An aspartate sits on a helix of the nucleoid-associated protein CFH44_00149, from Pseudomonadota, holding out its negative charge right beside a hydrophobic patch. That surface is our target, and our binder is a nanobody. Every structure and every effect on binding here comes from computation rather than measurement.

Here is the target: MVGMGDMMGMMKKAKQMQKDMEKMQKDLEKVEMSSTIADMVTVTVSGKGDMKALKIEDSAMADKETLEDMILAAFNDAKDKANAHTEAEMKKITGGINIPGF

And here is the starting nanobody: EVQLVESGGGQVETGGSLRLSCQASGSTSNLRFAAWFRQRPGKEREFVATINALVGSITYGSSVKGRFTISRDNAKSTVYLQMNSLKPEDTAVYYCYAKLRGGDSWGQGTQVTVSS

This is the structural model for those sequences.
Amino acid sequence: MVGMGDMMGMMKKAKQMQKDMEKMQKDLEKVEMSSTIADMVTVTVSGKGDMKALKIEDSAMADKETLEDMILAAFNDAKDKANAHTEAEMKKITGGINIPGF
Amino acid sequence: EVQLVESGGGQVETGGSLRLSCQASGSTSNLRFAAWFRQRPGKEREFVATINALVGSITYGSSVKGRFTISRDNAKSTVYLQMNSLKPEDTAVYYCYAKLRGGDSWGQGTQVTVSS
């Protein structure tokens, strides 16, 4: 069992980390990530993963099922980019997740 | 940068079969979406078949459904198009498209010619 001063120091670090995470989450609303499939469909998501835009070229309109697949692929790829961005920002805040006693 | 190489094109008589291959350079265990398109003489590029690896679906254009089969081999980083019951109307340059983690690309195309 660590001393009282060590426990208070760890609680201060946790509180600062919580504040940094809250700021990161607000900032993520302003970040945008896009993915384009076959030069035909582009989806843009926010850093939080909300779909912000969908652009469909006329060439994509020839086949409904293909268009649906391209939209799904573009959306899922854009979300993967947003998730990777969030993971990188989290790592800056935590220095990695390996924090003793936390 | 992803690089794609198509192969397997050629000449075949009506009713024949061909198998196209599209190999991506490097590892492609991160395949997200792959498709075959074709451009017939004097026409715009049109959809033929897709594999959407992110949701596990396969889609075919109406003119090839039942005759063509798209498949993949992740170990070889390759997407295939098996073309059966070929018709003169299938004569085209066939292009592979692939979306991988980190990038996407189009192949240079392979000619398929179906004689009557």

We number each chain sequentially, without an antibody scheme, so our aspartate is target D69. The binder's CDR2 hydrogen-bonds to it through N52, S57 and T59. Next door, binder F33 in CDR1 covers target I37, M70 and A73. Binder R32 pairs with target D77 and D80, while Y97 and K99 in CDR3 hold the target's backbone at A38 and T36. Each step edits the best design so far, the incumbent.

We begin with L54H and S57R in CDR2, which together are predicted to strengthen binding. Histidine rests against target N76, as leucine does, while arginine turns a hydrogen bond to target D69 into a salt bridge. The charge pairing is a plausible reason, though we cannot separate the edits. Both carry forward.

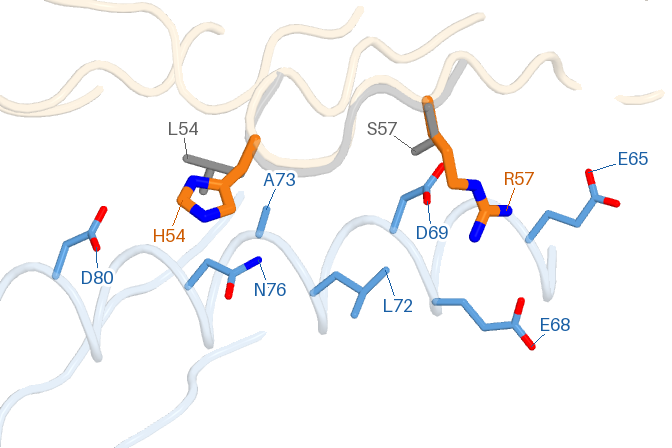
L54H and S57R near target D69 and N76, with old side chains gray, new ones orange and target residues blue. Each close-up shows one of several predicted models, with close polar atoms joined by dashes; the text follows the consensus of the predictions, so the two can differ.

Step two, F33R, N52Y and K99G, is predicted to be strongly deleterious. No reliable pose emerges, so we reason from the old contacts. A charge replaces the ring on the hydrophobic patch, a bulky tyrosine arrives beside target D69, and glycine cannot reach target T36 or D77. Any of these could matter.

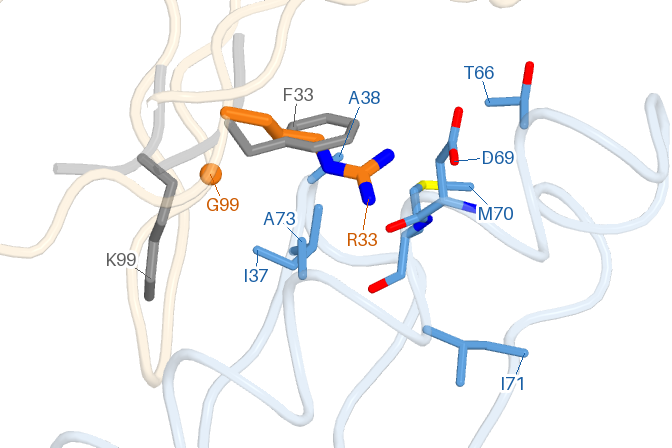
F33R and K99G, overlaid on the incumbent's pose, near target I37, M70 and A73.

With F33Y and D104E, the nanobody is predicted to bind worse. Tyrosine keeps the hydrophobic patch but loses contact with target D69. In CDR3, an aspartate that only grazes target T36 becomes a glutamate close to target D39. Poorer packing and charge repulsion are both candidates.

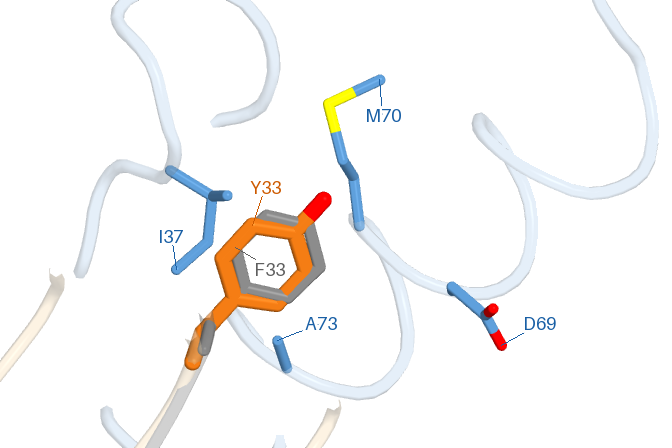
F33Y among target I37, D69, M70 and A73.

Step four pairs N52V with K99H and is predicted to weaken binding. Valine still touches target D69 but cannot hydrogen-bond to its backbone. Histidine keeps the bond to target T36 and trades the salt bridge with D77 for a hydrogen bond. Binder H54 also leaves target N76, so the cause is unclear.

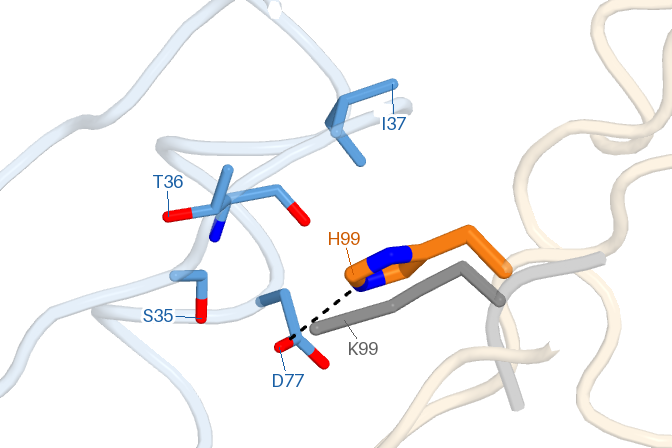
K99H beside target T36, I37 and D77.

Next come F33A and R57P, predicted to destabilize the complex severely. The variant cannot be placed with confidence. Alanine removes the ring covering the hydrophobic patch, while proline gives up the salt bridge to target D69 and may distort CDR2.

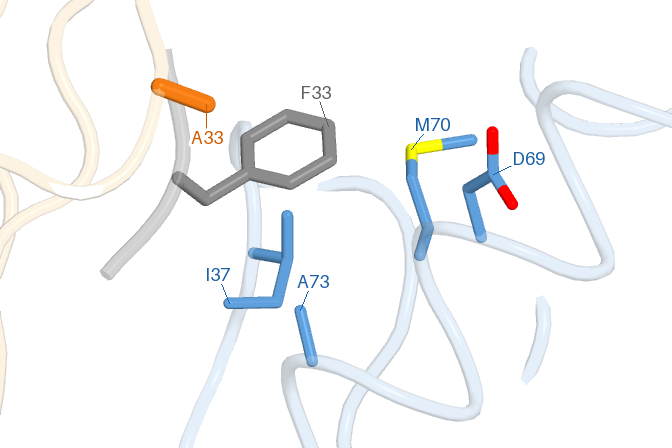
F33A facing target I37, D69, M70 and A73.

Step six combines R32S, N52L and Y97K, and is predicted to bind far worse. Again we have no trustworthy pose. Presumably serine forfeits the salt bridges to target D77 and D80, leucine the bond to D69's backbone, and lysine the aromatic fit against I37 and A38.

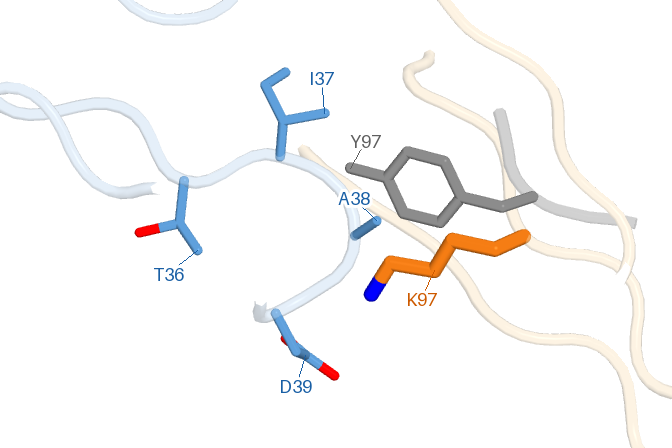
Y97K next to target I37, A38 and D39.

F33L with N52G is predicted to be highly deleterious. Leucine still meets the target helix but no longer reaches I37 on the strand, and glycine scarcely brushes target D69. Binder T59 shifts its hydrogen bond from target D69 to T66. A new salt bridge from binder R57 to target E68 apparently cannot compensate.

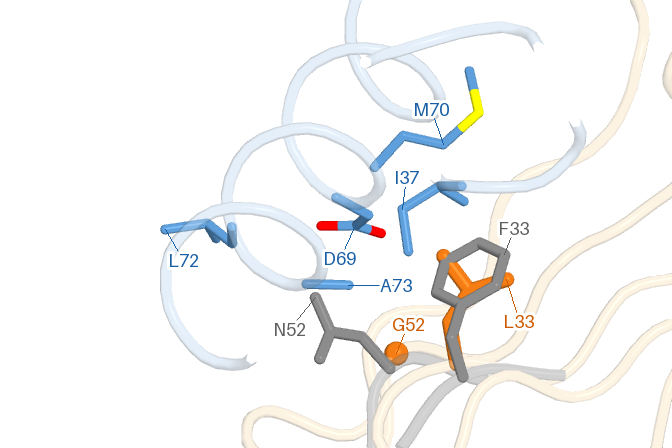
F33L and N52G with target I37, D69, M70 and A73.

Step eight makes V55I, R57K and T59D, all in CDR2, and is predicted to weaken binding sharply. The pose is too uncertain to read. Binder V55 has little contact to lose, and lysine preserves the charge at 57. T59D, however, puts an acid where threonine meets target E65 and D69, so repulsion is a reasonable guess.

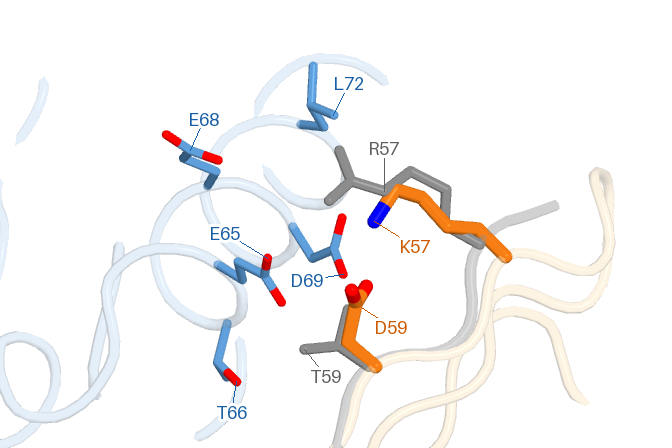
T59D and R57K, overlaid on the incumbent's pose, near target E65, E68 and D69.

In CDR3, Y97L and D104E are predicted to destabilize the complex greatly. Leucine keeps some contact with target A38 but loses I37 and the backbone hydrogen bond. Glutamate picks up both, yet sits near the negative target D39, which loses its bond to binder W106. Recovering contacts seems insufficient when like charges come with them.

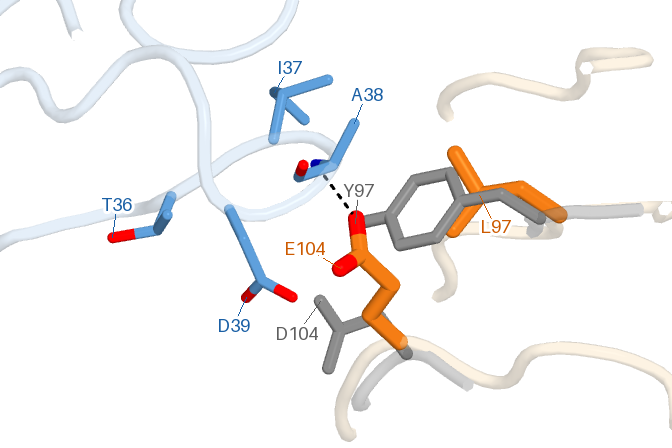
Y97L and D104E along target I37, A38 and D39.

Step ten, N52Q and K99F, is predicted to be neutral. Glutamine drops the backbone bond to target D69. Phenylalanine gives up lysine's hydrogen bond and salt bridge, but spreads over target I37, A73, A74 and D77 and removes a positive charge near K81. Gains and losses may cancel, and the incumbent stays.

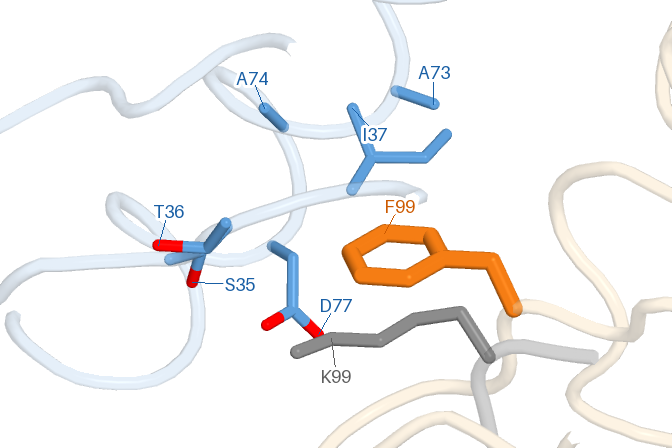
K99F near target I37, A73, A74 and D77.

Now take R32K, T50H and R101S, which are predicted to be beneficial. Lysine preserves the salt bridges to target D77 and D80 and adds packing against D77. In CDR2, threonine hardly reaches target T66 and D69, whereas histidine lies against both and hydrogen-bonds to D69. Binder position 101 has no lasting contact in either design. Better filling of the interface may explain the gain, and all three edits join the incumbent.

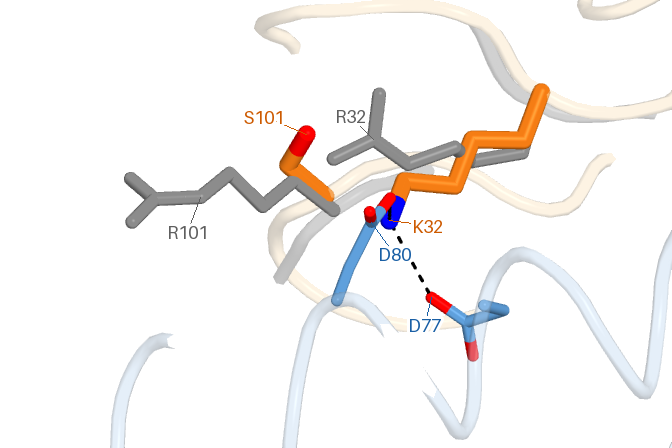
R32K and R101S with target D77 and D80.

Step twelve brings K32L, R57I and D104N, and is predicted to bind much worse. The hydrophobic replacements lose the salt bridges to target D77, D80 and D69 and offer almost no packing in return. Binder N104 makes no steady contact, and K99 loses its bond to target T36. This acidic helix appears to favor positive partners.

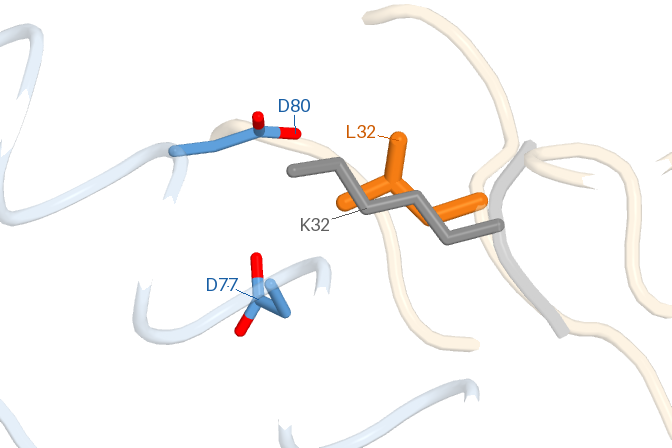
K32L opposite target D77 and D80.

K32Y, H54V and R57G are predicted to weaken binding. Tyrosine lies along target N76, D77 and D80 and hydrogen-bonds to D80, perhaps partly replacing the salt bridges. Valine maintains contact with target N76. Glycine lets go of target D69, however, and binder N52 loses its bond there too.

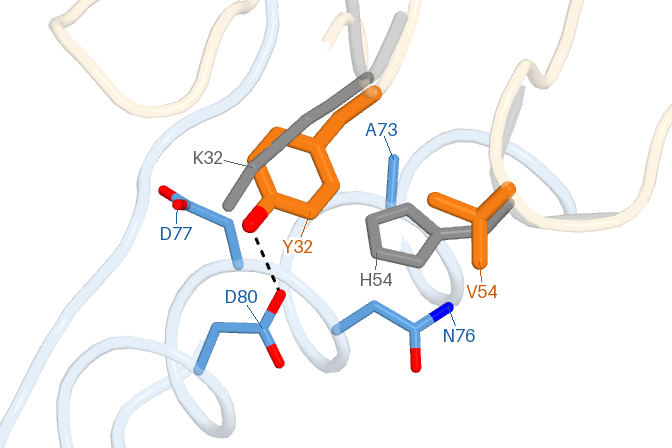
K32Y and H54V near target N76, D77 and D80.

For H50Y and T59V, the predicted effect is neutral. Tyrosine reproduces histidine's contacts with target T66 and D69 and adds a bond to the backbone of E65. Valine touches target E65 just as threonine does. The new side chains seem to do much the same job, and we keep the incumbent.

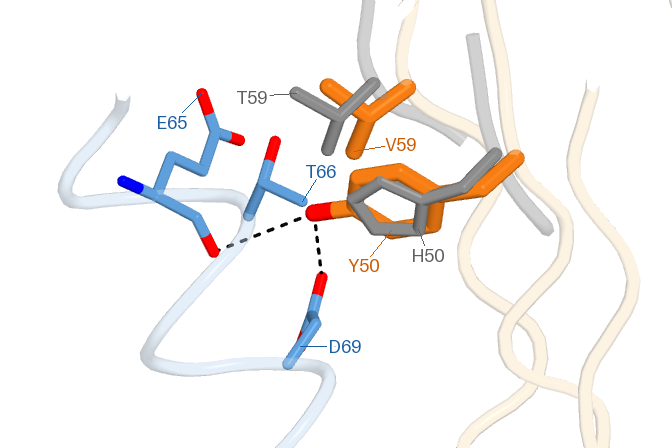
H50Y and T59V beside target E65, T66 and D69.

Step fifteen, K32N, F33M and H54Y, is predicted to be severely deleterious. Asparagine loses hold of target D77 and D80. Methionine retains target I37 but loses the helix, the reverse of leucine at this position. Tyrosine broadens its contact to target A73 and D77, apparently without making up the difference.

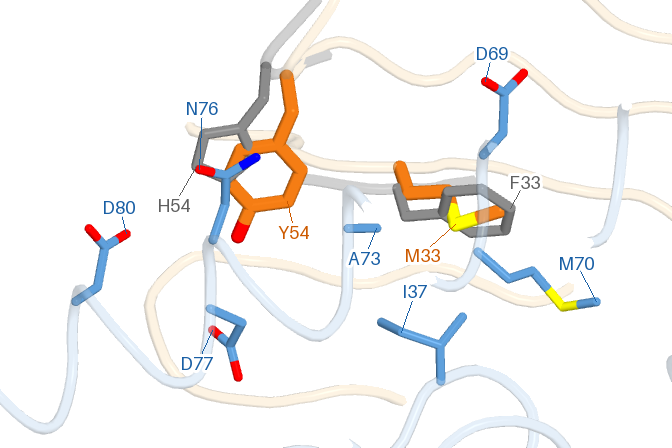
F33M and H54Y among target I37, M70, A73, N76 and D77.

N52V and L100F together are predicted to stabilize the complex. Valine gives up the backbone bond to target D69 but packs against both D69 and A73, at the edge of the hydrophobic patch. Binder position 100, in CDR3, has no steady target contact before or after, so contacts cannot explain any part it plays. Binder K99 even loses its salt bridge to target D77. Recall that N52V also appears in step four, with a different partner and background and the opposite outcome, so we cannot credit valine alone. Both edits are kept.

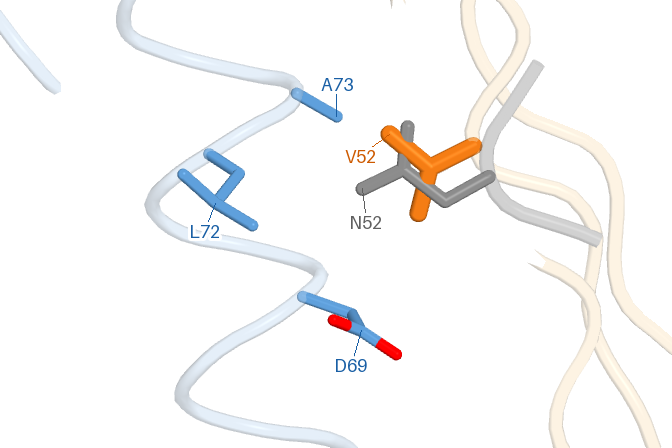
N52V beside target D69, L72 and A73.

That gives us the best design, carrying R32K, T50H, N52V, L54H, S57R, L100F and R101S. It is predicted to bind far better than the start, with moderate confidence in the modelled interface.

Here is its sequence: EVQLVESGGGQVETGGSLRLSCQASGSTSNLKFAAWFRQRPGKEREFVAHIVAHVGRITYGSSVKGRFTISRDNAKSTVYLQMNSLKPEDTAVYYCYAKFSGGDSWGQGTQVTVSS

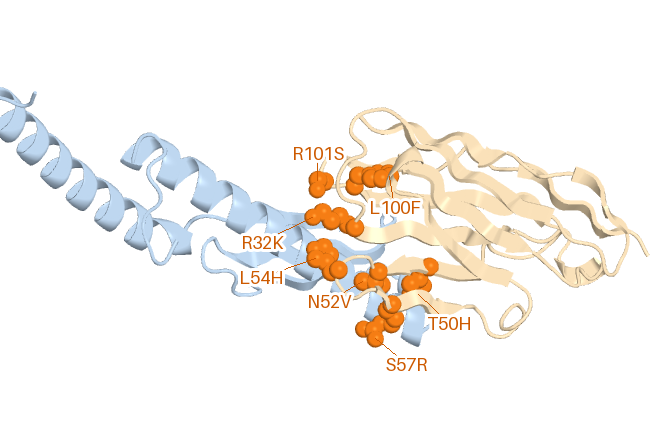
The whole final complex, with the target pale blue, the binder pale orange and side chains that differ from the start as orange spheres.

So what does this target want? The predictions favor a hydrophobic center flanked by positive charges and hydrogen-bond donors, though every lesson comes from combined edits. At binder position 33 they favor phenylalanine, spanning target I37, M70 and A73; every variant that replaces it is predicted to bind worse. They favor lysine or arginine at 32 for target D77 and D80, and arginine at 57 for D69, supported by a hydrogen-bonding ring, histidine or tyrosine, at 50.

On the other side, binder Y97 and W106 hold the target's stretch from I37 to D39, while framework F37 and F47 rest on target M40 and T66. Binder positions 52, 54 and 99 seem more dependent on context, with valine, histidine and lysine in the best design. The predictions argue against shrinking the aromatics at 33 and 97, stripping the charges from 32 and 57, and bringing acidic side chains close to target D39, E65 or the aspartate we began with, D69.